# Reading a nanobody interface, mutation by mutation: an arrestin-like domain as target

The target is an arrestin-like N-terminal domain-containing protein from an unclassified member of the Planctomycetota, a phylum of bacteria. The sequence used here may be only one domain of the full protein.

Target sequence: MAKLGIELNGNKTVFAPGEPVEGRIEWHLDANPTALELSLLWYTSGKGTRDVGLCGTHRVEHPGSFGSDNFRFTLPPGPYSFSGRLISLIWTLELTSTPGDETVRQEIVLSPTGKEITLPAISPMPSGQDEPS

The binder is a nanobody, a single antibody domain that reaches its target mainly through three loops: CDR1, CDR2 and CDR3. Both chains are numbered sequentially from their first residue, so the nanobody numbers do not follow an antibody scheme.

Starting nanobody: QVQLQESGGGLVQSGGSLRLSCAASRNAPLFHTMGWYRQAPGNQRELVASIKLSGSTYYVDSVKGRFTISRDIAENTVYLQMNSLNPEDTAVYYCKGRLVRGTDTPDYWGKGTQVTVSS

The two are predicted to dock like this:
Amino acid sequence: MAKLGIELNGNKTVFAPGEPVEGRIEWHLDANPTALELSLLWYTSGKGTRDVGLCGTHRVEHPGSFGSDNFRFTLPPGPYSFSGRLISLIWTLELTSTPGDETVRQEIVLSPTGKEITLPAISPMPSGQDEPS
Amino acid sequence: QVQLQESGGGLVQSGGSLRLSCAASRNAPLFHTMGWYRQAPGNQRELVASIKLSGSTYYVDSVKGRFTISRDIAENTVYLQMNSLNPEDTAVYYCKGRLVRGTDTPDYWGKGTQVTVSS
Repeated sequence: MAKLGIELNGNKTVFAPGEPVEGRIEWHLDANPTALELSLLWYTSGKGTRDVGLCGTHRVEHPGSFGSDNFRFTLPPGPYSFSGRLISLIWTLELTSTPGDETVRQEIVLSPTGKEITLPAISPMPSGQDEPS
Repeated sequence: QVQLQESGGGLVQSGGSLRLSCAASRNAPLFHTMGWYRQAPGNQRELVASIKLSGSTYYVDSVKGRFTISRDIAENTVYLQMNSLNPEDTAVYYCKGRLVRGTDTPDYWGKGTQVTVSS
């Protein structure tokens, strides 16, 4: 019956730099966690690369076994989301419980215009994706 | 496929230190949370420390101030520095991880490494 949820305002999942990422987290857990932590971060996936960048964290100390809480993050100028043949850069919200490891994720897109885009098969050049494996 | 391999366990005198390491398979995706658990014979496995992809850490009260968890993202490796060890810390220590990709992937466990603290 344990459940974690992330609800984005307006179900918005595509954002421009500087836009707020706002919403609400919900939880209904079997036990009282020490904390809940919602993180907005990006990570790379693909051949020979492992990198992560943290935008921000929203932490609820001693939240009880059920409840809800609002959150707001401001997106940085980059890096932009992309899905390349060899490497992808993925933005995500990640809500976790501690010490349990209940986890839920919500992917979002950071794009230059904040509009829905078709991500290119090949990475855009301006990101920090020039590191080899 | 994805495997976790612990090292660094052993026998140490009370008051001593050990450093455990847990390496993931080469080219494994990132883990969203990695942790160290321990189990004495006849007891349930219990969380000792964890570290999230964000870098945030958690410690059970009995080890706060004595143990430090850390990770190397590029090497996909997690560490546990254990200082001021006492006999109650004797157990098999297990590394645990769950991949960032896919929320339905199972937990991955190492085989464990024995830590024995003598008086």

The site on the target is mostly the face of a β-sheet, with R50 and P99 contributed by loops. It is chemically mixed. L41, V52 and L54 offer a greasy patch, with the aromatic ring of Y43 close by. E37, E94 and D101 are acidic, R50 and R105 are basic, and a run of threonines (T34, T96, T98, T103) lies among them.

In the starting complex, the nanobody's CDR1 and framework sit around target R50, CDR2 covers the greasy patch and E37, and CDR3 reaches D101 and R105. The structures and the rankings below all come from computer models, and no experiment has tested any of them. Each candidate is compared with the parent sequence, meaning the best design so far.

## K52P

Carrying K52P, the complex with the target appears less stable than the parent sequence in the model, so the parent stays unchanged. Binder residue 52 is in CDR2. The original lysine lies against target T96 and hydrogen-bonds to T98. Proline gives up both and comes only marginally near E37. The likely reason is simple: proline is short and has no amine to offer the threonines.

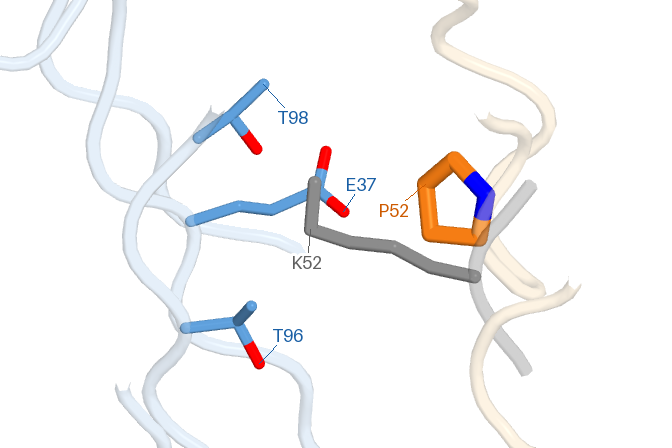
Close-up of K52P, with the old side chain in gray, the new one in orange and target residues E37, T96 and T98 in blue. In every panel, a dashed line is a polar contact in that particular model; the discussion ignores those that don't recur across predictions.

## K52L

By the model's reckoning, the K52L variant is a stronger binder than the parent sequence, and it becomes the new parent. Leucine also loses the hydrogen bond to target T98, but it keeps the packing against T96 and adds packing against E37. Taken with the proline result, this suggests that a side chain long enough to fill the space matters more here than the lysine's charge.

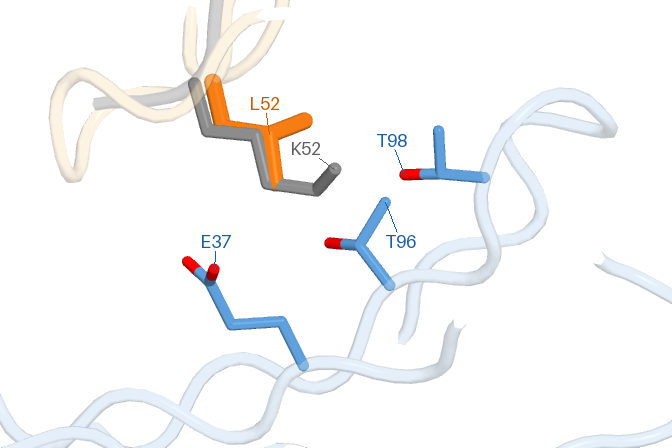
Close-up of K52L, with target residues E37, T96 and T98.

## R26Y

R26Y vs. the parent sequence: predicted equivalent. The parent is kept as it is. Binder residue 26, in CDR1, hydrogen-bonds to target R50 through its backbone, and that bond is present with either side chain. Since the side chain makes no listed contact of its own, swapping a charged one for an aromatic one probably has little to act on.

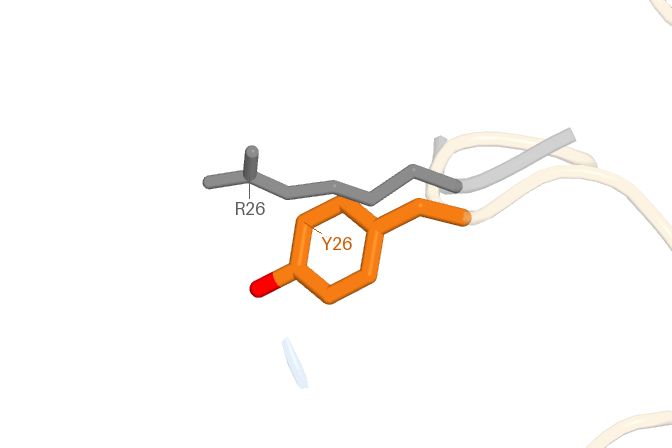
Close-up of R26Y, where no target residue is close enough to be drawn.

## T105L + D107R

Probably, T105L + D107R leaves the binder binding the target more tightly, and both mutations are carried forward. They sit near the end of CDR3. T105 grazes target T103, while L105 packs against both T103 and R105. D107 has no lasting contact, while R107 forms a salt bridge with target D101 and a hydrogen bond to that residue's backbone.

The nanobody also shifts on the target. Binder R98 gains a salt bridge with E94, while L52 gives up its packing on T96 and L53 its packing on L41. Opposite charges meeting at D101 are a plausible source of the gain, but this candidate cannot divide the credit between its two mutations.

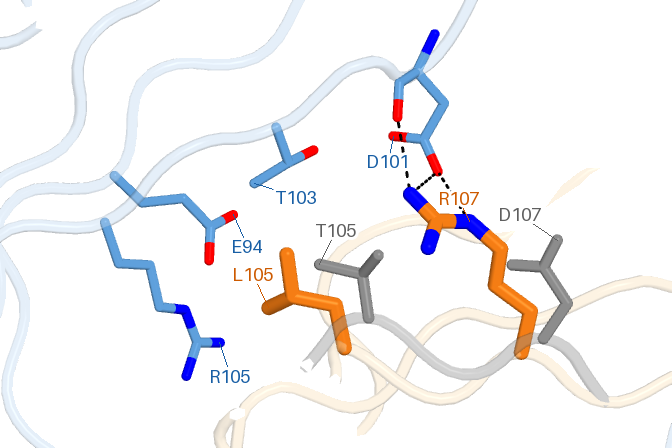
Close-up of T105L and D107R, with the old binder laid onto the new pose and target residues E94, D101, T103 and R105.

## H32D

Carrying H32D, the complex with the target appears as stable as the parent sequence in the model, so the mutation is not adopted. Binder H32, in CDR1, packs on target E94 and hydrogen-bonds to it. Aspartate puts a negative charge near that same glutamate, which should be unfavorable, but it also forms a salt bridge with target R105. The two effects may roughly cancel, although the pose shifts and several other contacts change with it.

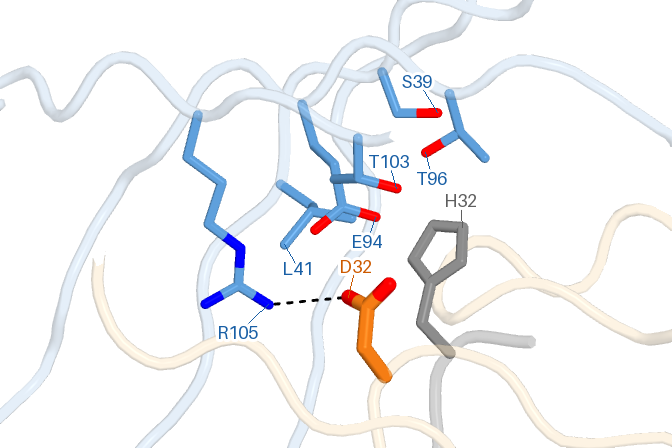
Close-up of H32D, with target residues S39, L41, E94, T96, T103 and R105.

## Y108G

By the model's reckoning, the Y108G variant is a weaker binder than the parent sequence, which therefore stands. Binder residue 108, at the end of CDR3, has no lasting contact with the target before or after the change, so direct contacts do not explain the result. The pose does move, and binder T33 loses its hydrogen bond to target D101. Glycine is far more flexible than tyrosine, so a less settled loop is one possible cause.

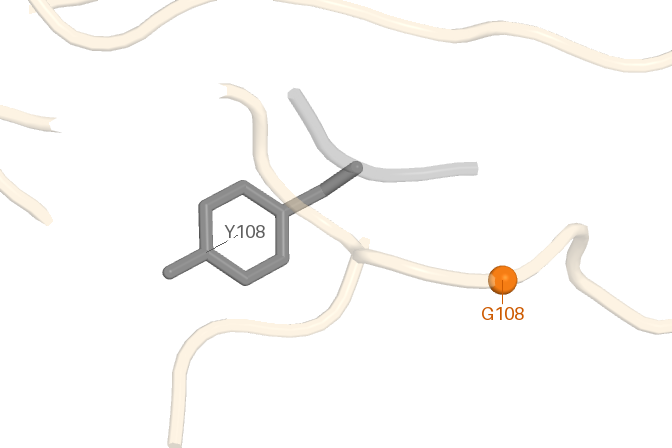
Close-up of Y108G, with the old binder laid onto the new pose and no target residue close enough to be drawn.

## L53Y + Y108A

L53Y + Y108A vs. the parent sequence: predicted weaker. Neither mutation is kept. In CDR2, binder L53 only brushes target V52 and L54, whereas Y53 packs on both. Position 108 again has no lasting contact with either residue. The added contact at 53 therefore does not bring a better ranking, and the listed contacts do not say why. With two mutations made together, the loss cannot be assigned to either.

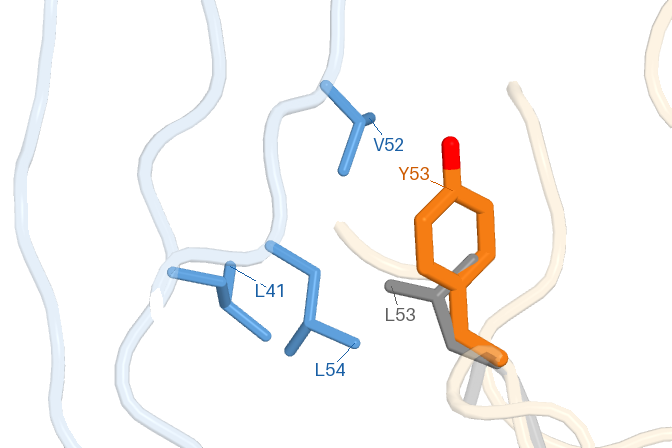
Close-up of L53Y, from the L53Y + Y108A candidate, with target residues L41, V52 and L54.

## R107D

Probably, R107D leaves the binder binding the target less tightly, so R107 remains in the parent. This mutation restores the original aspartate while leaving L105 in place, which makes it a test of position 107 alone. The salt bridge and the hydrogen bond to target D101 both disappear. Some CDR2 packing returns, on T96 and L41, but evidently not enough to compensate. The natural inference is that a positive side chain suits the acidic D101 and a negative one does not.

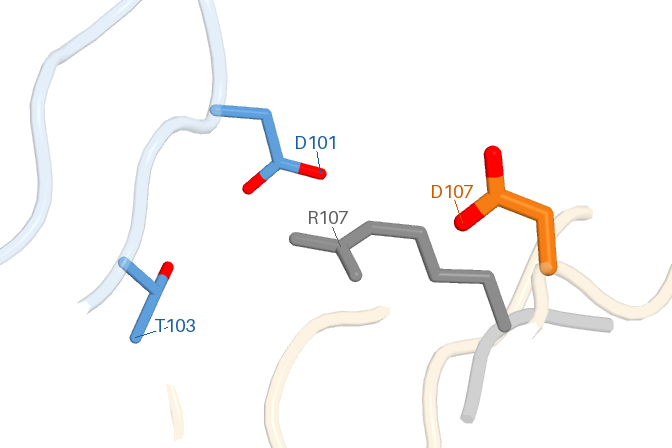
Close-up of R107D, with target residues D101 and T103.

## Y58W

Carrying Y58W, the complex with the target appears as stable as the parent sequence in the model, and Y58 is retained. Binder residue 58, in CDR2, rests against target T34, T98 and P99. Tryptophan keeps all three contacts. Both side chains are large and aromatic, which probably explains why the exchange costs nothing and gains nothing.

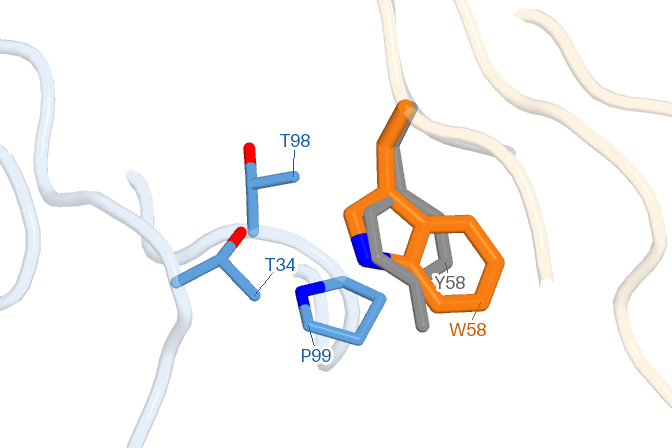
Close-up of Y58W, with target residues T34, T98 and P99.

## L30E

By the model's reckoning, the L30E variant is as good a binder as the parent sequence, which does not change. Binder L30, in CDR1, packs on target R50 and V52. Glutamate still packs on V52 and forms a salt bridge with R50. A charge pair seems to stand in for greasy packing here, without improving on it.

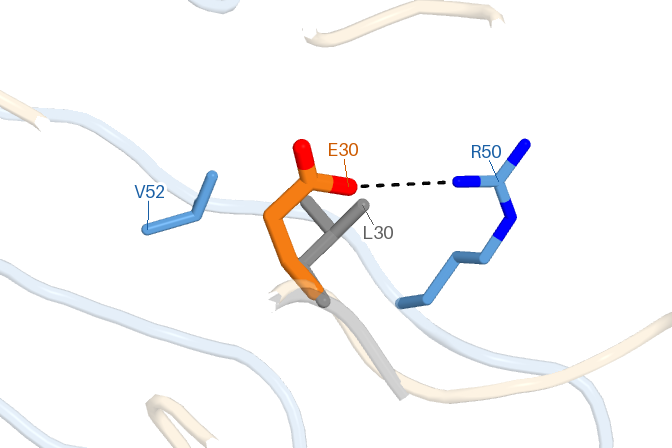
Close-up of L30E, with target residues R50 and V52.

## L53N

L53N vs. the parent sequence: predicted weaker. L53 stays. Asparagine packs on target V52, but the pose shifts, and binder T33 loses both its hydrogen bond to D101 and its packing there. A polar side chain is probably a poor match for the greasy patch around V52 and L54, though the shift makes it hard to separate that local effect from the wider one.

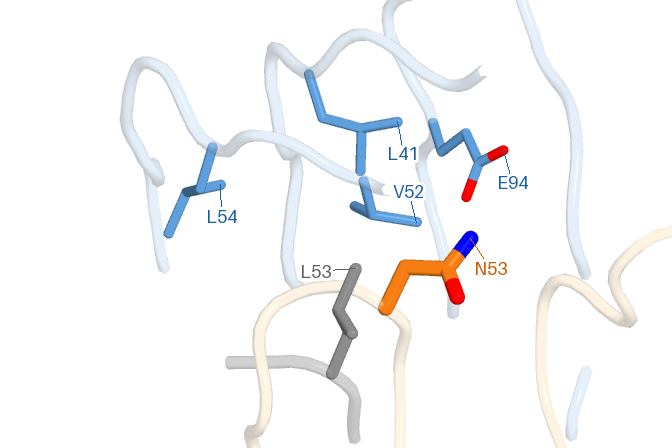
Close-up of L53N, with target residues L41, V52, L54 and E94.

## L30E + R98T

Probably, L30E + R98T leaves the binder binding the target less tightly, and the parent is unchanged. E30 again pairs with target R50. In CDR3, binder R98 has salt bridges with target E94 and D101 and hydrogen bonds to T96 and T103; T98 keeps only a hydrogen bond to D101. L30E on its own is predicted to be neutral, so suspicion falls on R98T and its lost contacts, but R98T is not tested alone.

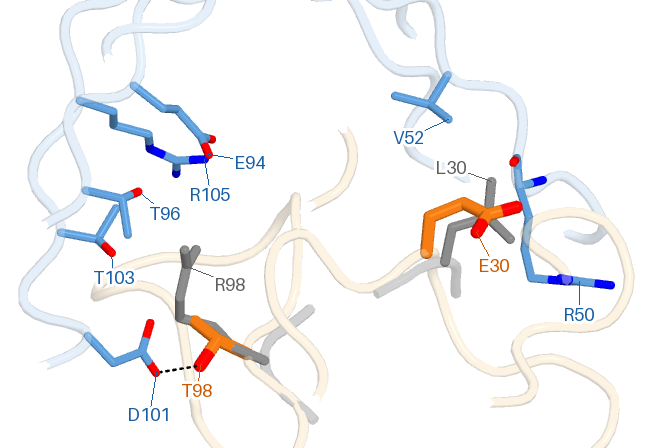
Close-up of L30E and R98T, with target residues R50, V52, E94, T96, D101, T103 and R105.

## D104N

Carrying D104N, the complex with the target appears as stable as the parent sequence in the model, so D104 stays. This CDR3 residue has no lasting contact with the target, and neither does its replacement. Asparagine is close to aspartate in size but uncharged, and the charge seems to matter little at this spot.

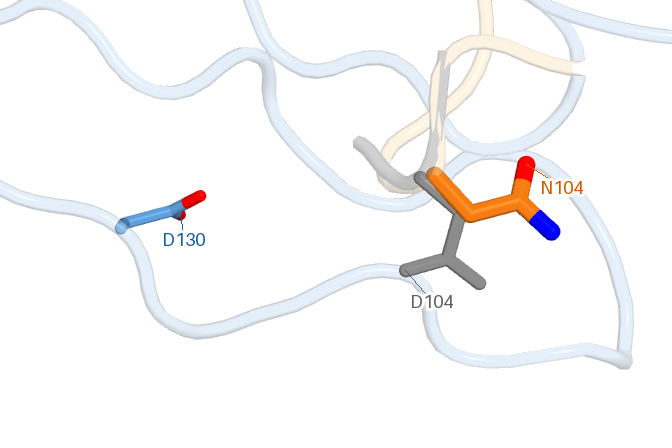
Close-up of D104N, with target residue D130.

## L99K

By the model's reckoning, the L99K variant is a weaker binder than the parent sequence, and L99 is kept. Binder L99, in CDR3, lightly touches target R105, and lysine loses even that. Elsewhere, binder L30 no longer packs on R50. A second positive charge near R105 is unlikely to be welcome, which may account for part of the loss.

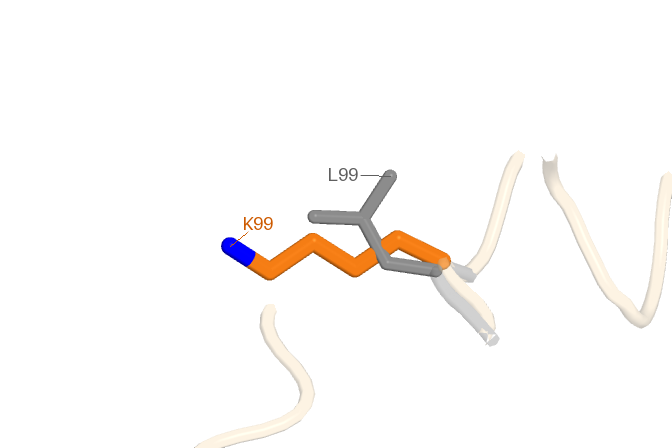
Close-up of L99K, where no target residue is close enough to be drawn.

## Y58S + R101L

Y58S + R101L vs. the parent sequence: predicted far weaker. Both mutations are dropped. Serine at 58 is left with only slight contact to target T34, T98 and P99, where tyrosine packs on all three. At CDR3 position 101, arginine and leucine alike pack on target Y43. Two contacts with R50 are also lost, from binder L30 and from the backbone of A74. Serine's small size is a reasonable suspect, but the pair is not separated.

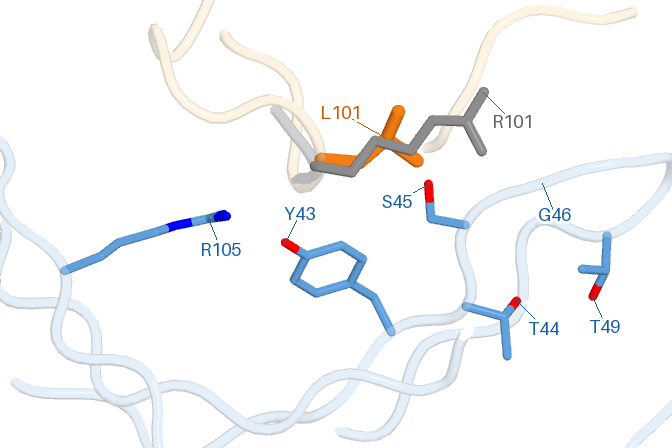
Close-up of R101L, from the Y58S + R101L candidate, with target residues Y43, T44, S45, G46, T49 and R105.

## S56G + L105V

Probably, S56G + L105V leaves the binder binding the target less tightly, and the parent stands. In CDR2, binder S56 hydrogen-bonds to target E37 and R59, and glycine has no side chain to do so. In CDR3, L105 packs on T103 and R105, while the shorter valine has no lasting contact. Either loss could contribute, and this candidate cannot rank them.

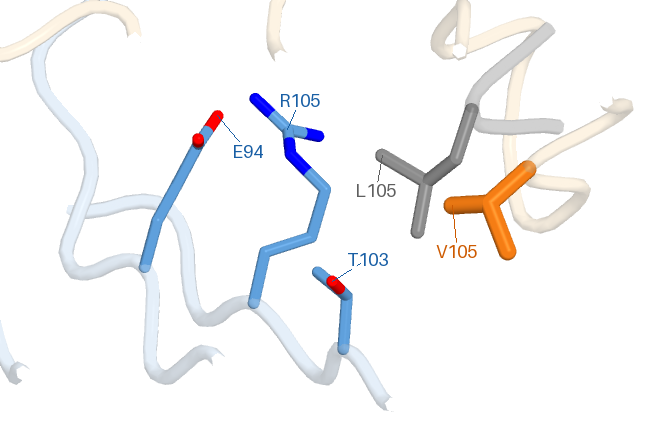
Close-up of L105V, from the S56G + L105V candidate, with target residues E94, T103 and R105.

## R98Q

Carrying R98Q, the complex with the target appears more stable than the parent sequence in the model, and the mutation is adopted. This is surprising from the contacts alone: glutamine gives up the salt bridges with target E94 and D101 and only skims T103. The pose shifts, so that binder H32 packs on Y43, L52 on T96 and L53 on L41.

Removing a positive charge close to target R105 may help, but R98T does the same in a candidate that ranks worse, so this cannot be the whole story.

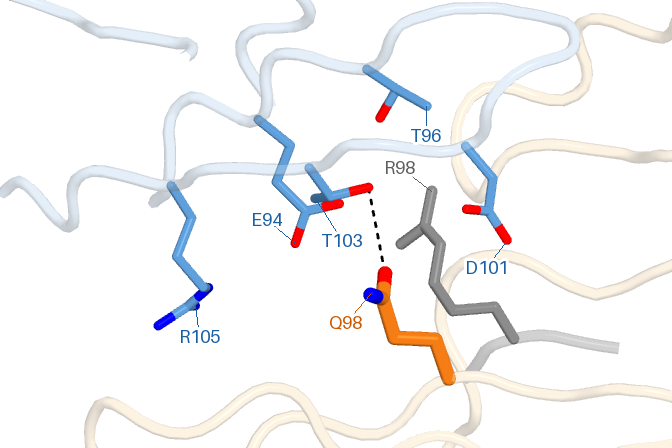
Close-up of R98Q, with target residues E94, T96, D101, T103 and R105.

## The final design

The best design overall carries K52L + T105L + D107R + R98Q and is predicted to bind far more strongly than the starting nanobody.

Final nanobody: QVQLQESGGGLVQSGGSLRLSCAASRNAPLFHTMGWYRQAPGNQRELVASILLSGSTYYVDSVKGRFTISRDIAENTVYLQMNSLNPEDTAVYYCKGQLVRGTDLPRYWGKGTQVTVSS

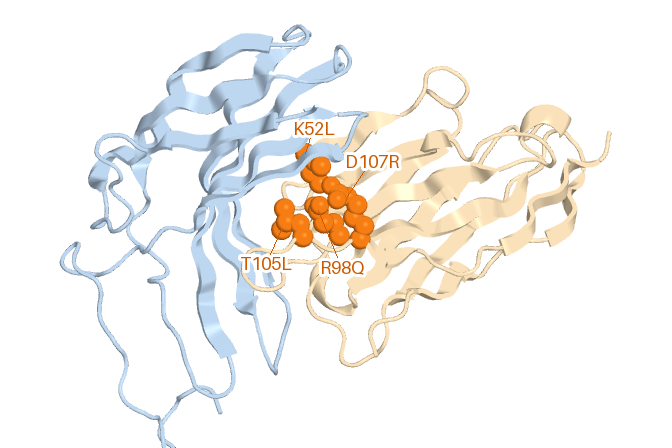
The whole final complex, with the target in pale blue, the binder in pale orange and the side chains that differ from the start shown as orange spheres.

## What this target wants from a binder

The predictions favor a CDR2 that is greasy at its tip and polar beside it. Position 52 does best with leucine, which packs on target E37 and T96; proline is to be avoided. Position 53 is best left as leucine, facing L41, Y43 and V52: asparagine ranks worse, and so does tyrosine, though only alongside Y108A. Position 58 calls for a large aromatic against T34, T98 and P99, with tyrosine and tryptophan equally good. Serine there belongs to the worst-ranked candidate, but with R101L beside it. S54 and S56 hydrogen-bond to E37; replacing S56 with glycine looks risky, though it is tested only together with L105V.

In CDR3, the clearest request is for a positive side chain at 107 to meet the acidic D101, where K96 also forms a salt bridge. Leucine at 105 looks useful against T103, but it is never tested alone. At 98, glutamine is favored over arginine, for reasons the contacts leave open. Lysine at 99, near the basic R105, is best avoided. Y108 is worth keeping even though it does not touch the target.

CDR1 is more forgiving. Position 30 accepts leucine or glutamate near R50, position 32 accepts histidine or aspartate between E94 and R105, and position 26 works through its backbone. The broader lesson is that more contacts do not guarantee a better predicted binder: R98Q loses salt bridges and ranks higher, while L53N gains packing on V52 and ranks lower.